A tyrosine set in a loop is the most distinctive residue of this site, which also takes in the start of the chain, hydrophobic strand residues and several charged side chains. The target was a nucleotidyltransferase domain-containing protein from Gammaproteobacteria, and the binder a two-helix minibinder of 64 residues. All structures and outcomes described here were computed, not measured.

Target: MLRKVFQQYPEIERVKLYGSRAKGTYNERSDIDLVAYGEQINRDIIAAVLLDLDDSDIPYQIDLQNYHDLKNRNLVDHIDRVGIEIFHRSTD

Starting binder: PPPRASALSPEERLEFFLELYIPFMRRIEEIRENYPGEEADRIIEELMREFIEIIRELFFGEEQ

Backbone model:
């Protein structure tokens, strides 16, 4: 379900999932918290992915952020330690 | 709003669960391959807690 959307965006190299408690009160309304990796990712790519996910049959509220834009060091350390890589682009 | 997981068919719920569970299992194996046993156990325990939290909220979500 999620991987089909990510595959459409070559700018996205990897996506990790993490637990909502790592965010504290940040974006309390999301069910699925994701971070995307890729040097070519910009705000337009993030917005396009979120629109495609919203148009899908996925019934969850999804948050997606660019890893490079994360400012909360505790969140970054948490994702680096126990983030779950649900998508990895394996093209050469 | 109603529990969101109930909007999926049983087949869709299983497919979505596996989309999360397979990468979780892959991460466990990676940890076991790259870390000494005691250190691997500590990281895996934290990872298990992370995954259980996620699954509980998505598939067993209760009004909180």

The first variant made the binder changes L8->Y and E50->Y. L8, in the opening loop, lay against target P59, while E50, in helix 2, hydrogen-bonded to target H78 and the backbone of G19. The variant ranked far lower and could not be placed reliably. Tyrosine may have been too bulky for that polar spot, though either change could have been responsible.

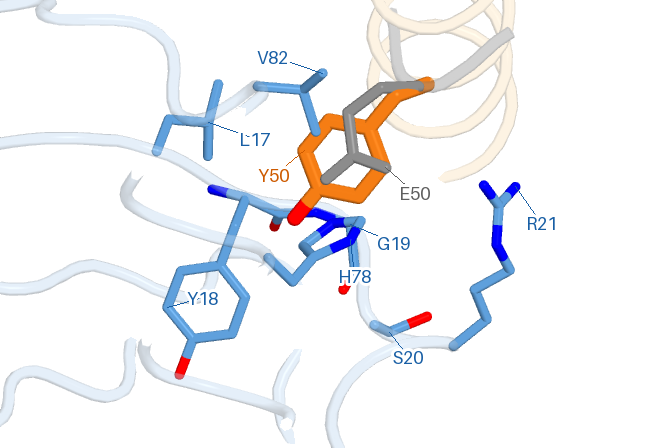
E50->Y laid onto the earlier pose near target G19 and H78, with the old side chain gray, the new one orange and target residues blue. Dashes in these pictures mark polar contacts in a single prediction; only those that persist from model to model count as bonds in the text.

L8->M and E50->D revisited those positions beside target P59, G19 and H78. Computed binding went up, and both were carried forward. M8 reached target M1 as well as P59, and D50 kept the hydrogen bonds to G19 and H78. A shorter acid evidently sufficed, but the gain belonged to the pair.

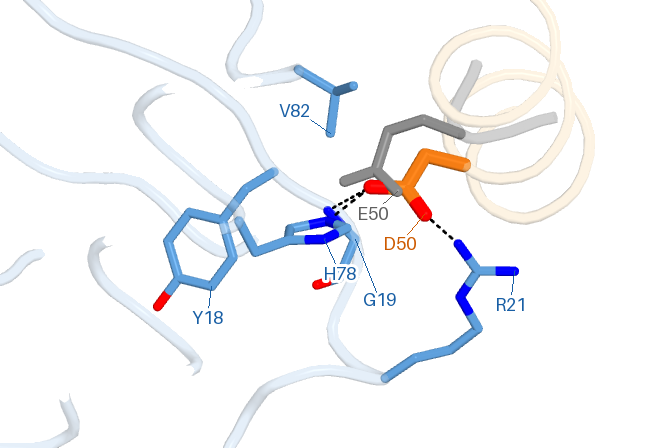
E50->D with target G19, R21 and H78.

E12->D and L20->Y altered helix 1, where E12 sat near the like charge of target D57 and L20 grazed target L2, L17, I84 and I86. The predicted effect was strongly negative, with no dependable binding mode. Aspartate retained the negative charge, and tyrosine possibly crowded the hydrophobic patch.

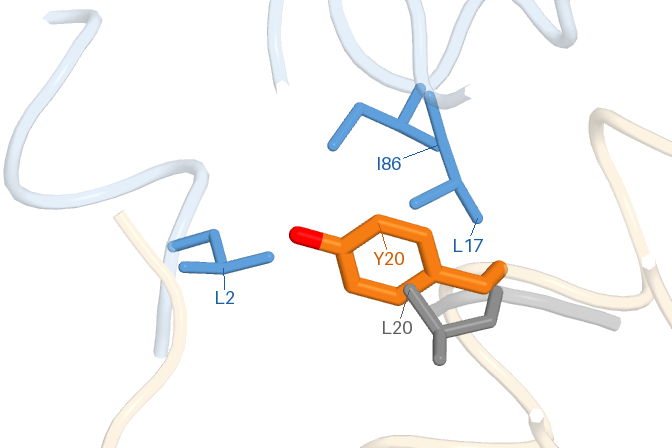
L20->Y laid onto the earlier pose beside target L2, L17 and I86.

E15->D and L20->A shortened a glutamate that brushed target M1 and the leucine over that same patch. Computed binding fell sharply, again without a trustworthy pose. Larger and smaller replacements had both accompanied losses, suggesting that leucine's size mattered, though neither was tested alone.

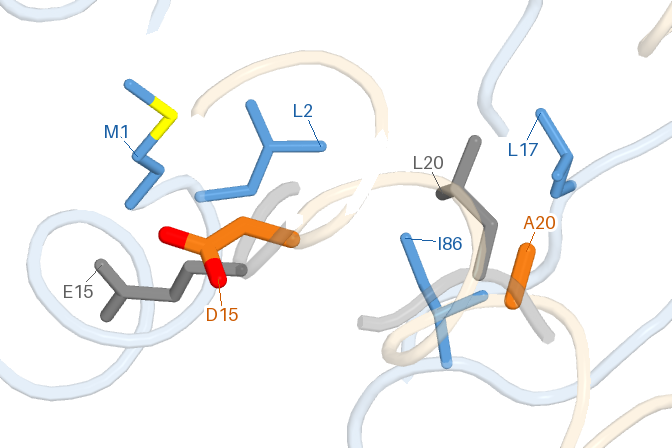
L20->A and E15->D with target M1, L2, L17 and I86.

Next came E19->Y and F24->V in helix 1. E19 hydrogen-bonded to the backbone of target M1, L2 and R3, and F24 rested on target I84. This variant ranked lower. V24 still met I84, but Y19 traded those bonds for one to the backbone of target I86. A carboxylate can accept hydrogen bonds from neighboring backbone NH groups at once, which tyrosine probably could not match.

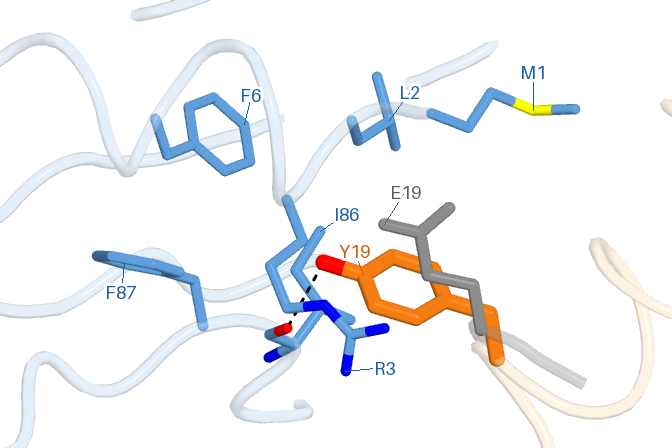
E19->Y with target M1, L2, R3 and I86.

E19->K reversed the charge at the target's first residues, and L58->Q replaced a helix 2 leucine nestled against target D31, I32 and Y60. The pair was predicted to weaken binding greatly, and the complex became uncertain. Lysine cannot accept those hydrogen bonds, and glutamine is polar for a largely hydrophobic contact, so either might have contributed.

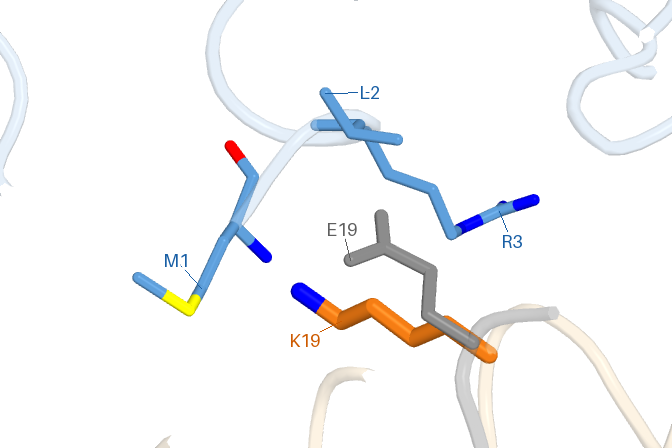
E19->K laid onto the earlier pose at target M1, L2 and R3.

M8->L restored the original residue where methionine touched target M1 and P59, while R49->E changed a helix 2 residue with no lasting partner. Computed binding stayed about level, and neither was kept. L8 lost M1, and E49 only skimmed target R21. This hinted that methionine was dispensable, unless the changes offset each other.

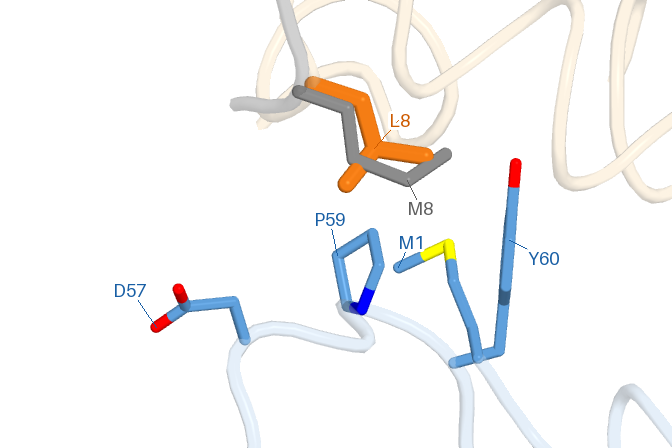
M8->L with target M1, P59 and Y60.

A7->L enlarged a loop residue that scarcely reached target P59, and E12->K replaced the acid near target D57. The predicted effect was positive, making this the best design so far. L7 settled against P59, K12 formed a salt bridge with D57, and binder M8 gained target Y60. Added hydrophobic contact and the switch from repulsion to attraction were both plausible causes.

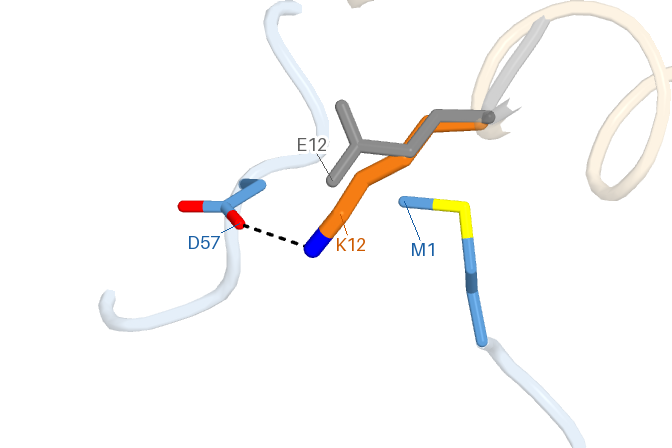
E12->K with target M1 and D57.

P23->T and E57->Y changed a helix 1 proline lying on target I86 and a helix 2 glutamate just within reach of target S20. The variant ranked much lower. T23 spread across target I84, E85 and I86, and Y57 hydrogen-bonded to target D31, but binder E19 lost target M1. Removing proline may have reshaped helix 1, although the new contacts themselves did not explain the drop.

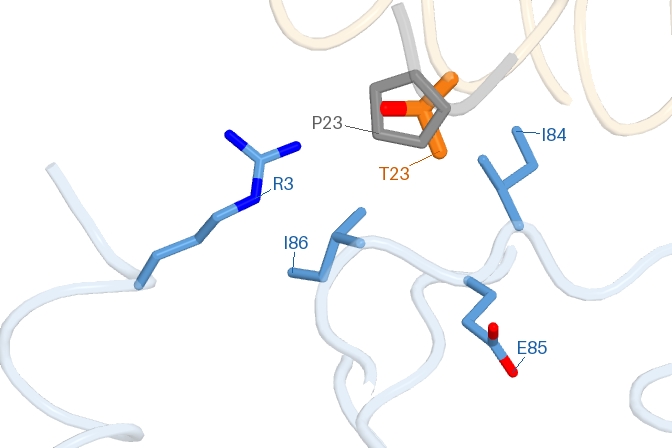
P23->T with target I84, E85 and I86.

F16->L trimmed a helix 1 ring that touched target M1, L2, I32, I58 and Y60, and E57->H revisited the position near target S20. Together they were predicted to strengthen binding, and both were retained. L16 kept only L2 and Y60, while H57 leaned on target D31 and hydrogen-bonded to it. Tyrosine had done likewise in a much poorer variant, so that bond guaranteed nothing. Histidine's smaller ring or leucine's easier fit may have helped.

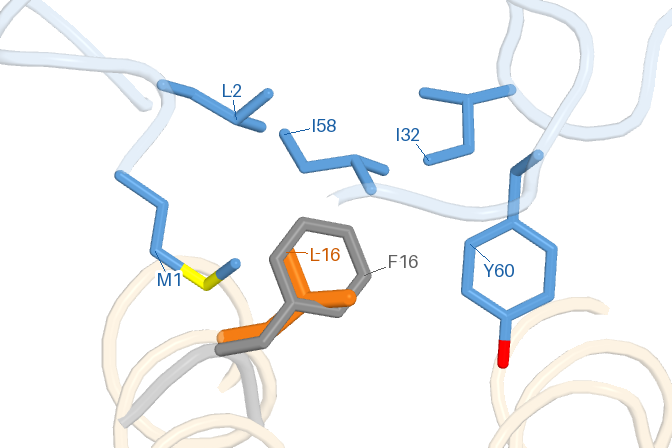
F16->L with target M1, L2, I32, I58 and Y60.

In helix 2, L47->A shrank a residue covering target V82 and I84, and E53->D shortened the salt bridge partner of target R21. The predicted effect was roughly neutral, and the best design so far stood. A47 lost I84 but kept V82, and D53 preserved the bridge. Small gains elsewhere, including binder L20 against target L17, may have compensated.

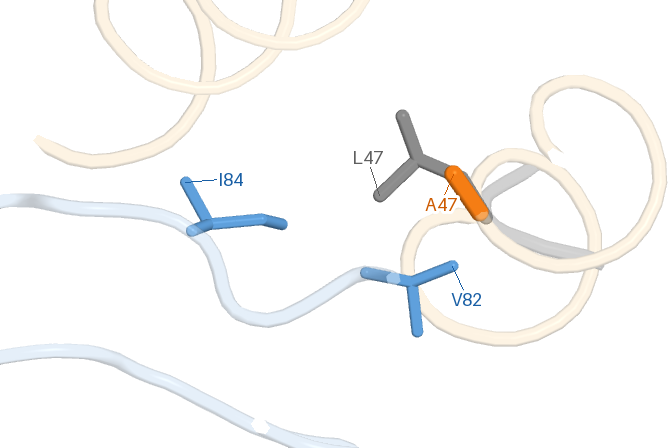
L47->A with target V82 and I84.

K12->Y and F24->W replaced the lysine paired with target D57 and the ring on target I84. Computed binding went down. Y12 touched target M1 and D57 without a salt bridge, and W24 stayed on I84 while binder F51 lost it. Lost charge pairing and crowding by tryptophan were both possible reasons.

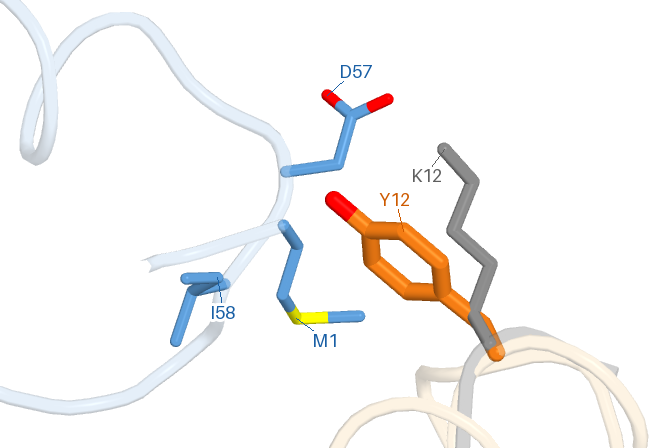
K12->Y with target M1, D57 and I58.

E62->P and E63->A changed tail residues that had no consistent contact with the target. The ranking hardly moved, and they were not adopted. The new residues also stayed clear, as expected away from the interface, although binder E53 lost its bridge to target R21.

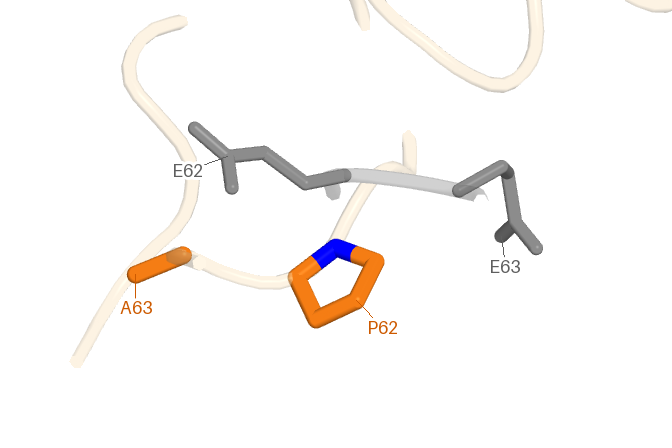
E62->P and E63->A, with no target residue close enough to draw.

E19->Q removed the charge facing the target's M1 to R3 backbone, and F24->W again enlarged the ring on target I84. The predicted effect was heavily negative. Q19 hydrogen-bonded only to target L2, and binder F51 again left I84. The earlier tryptophan variant had fallen less, which pointed toward E19's carboxylate, though the accompanying changes differed.

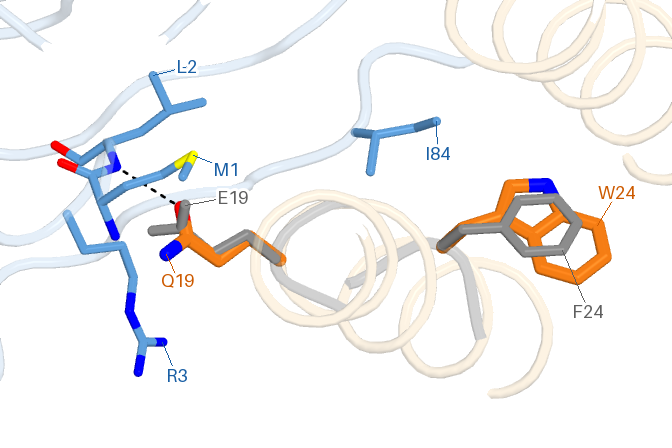
E19->Q and F24->W with target M1, L2, R3 and I84.

H57->R and L58->F altered neighbors that both touched target D31, with L58 also meeting target I32 and Y60. This variant ranked far lower. R57 hydrogen-bonded to target S20 instead, and F58 kept I32 and Y60, including the backbone bond to Y60. Both left D31, and the binder's opening loop lost contacts, suggesting that the larger side chains disturbed this corner.

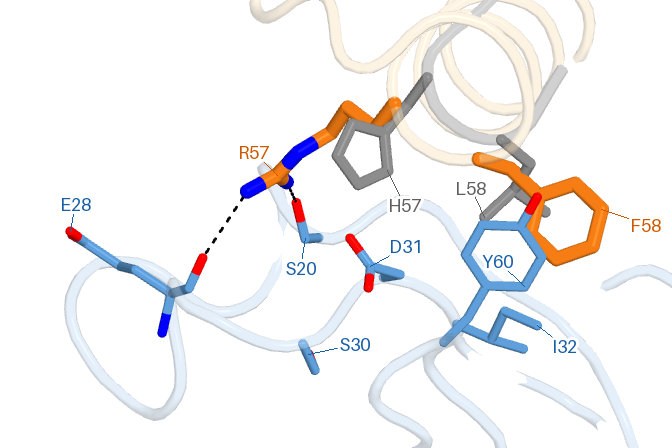
L58->F and H57->R with target S20, D31, I32 and Y60.

L16->K and F51->M replaced the leucine against target L2 and Y60 and the helix 2 ring against target I84. Computed binding dropped steeply. K16 merely brushed target M1, and M51 hardly reached I84. A charge probably suited the hydrophobic surface poorly, and methionine may have covered I84 less well than a ring.

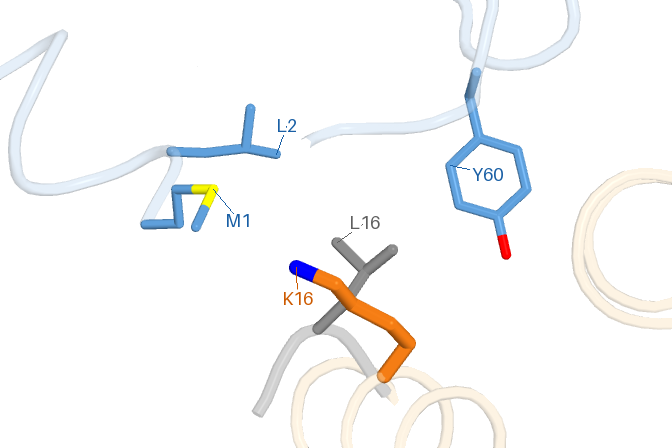
L16->K with target M1, L2 and Y60.

The best design overall combined A7->L, L8->M, E12->K, F16->L, E50->D and E57->H. It ranked far higher than the start, with a confidently predicted interface.

Final binder: PPPRASLMSPEKRLELFLELYIPFMRRIEEIRENYPGEEADRIIEELMRDFIEIIRHLFFGEEQ

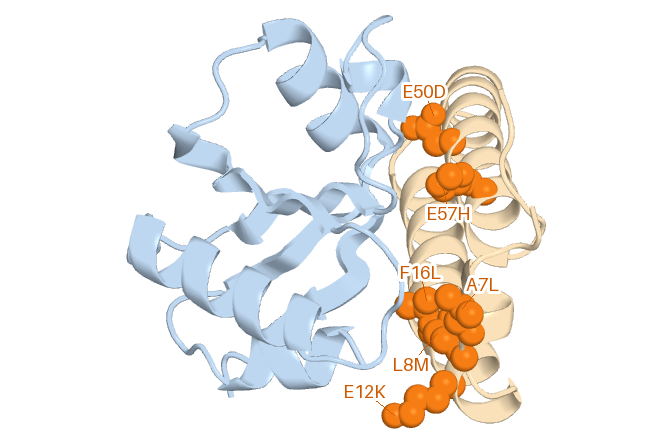
The final complex, with the target pale blue, the binder pale orange and side chains that differ from the start as orange spheres.

For this target, the predictions favored a hydrophobic center with well-matched polar contacts around it, though paired changes left each preference an inference. The center used binder L16 against target L2 and Y60, L58 against target I32 and Y60, L20 near target L17, and F24 and F51 on target I84. Nonpolar residues at binder positions 7 and 8 covered target P59, and P23 lay on target I86.

Around these, the predictions favored glutamate at binder position 19 for the target's N-terminal backbone, lysine at 12 for target D57, aspartate at 50 for target H78, and histidine at 57 for target D31. Binder positions 47, 49, 53, 62 and 63 appeared more tolerant. They disfavored variants that replaced E19 or P23, resized L20 or F24, put polar side chains at 16 or 58, or brought bulkier ones to 50, 57 or 58.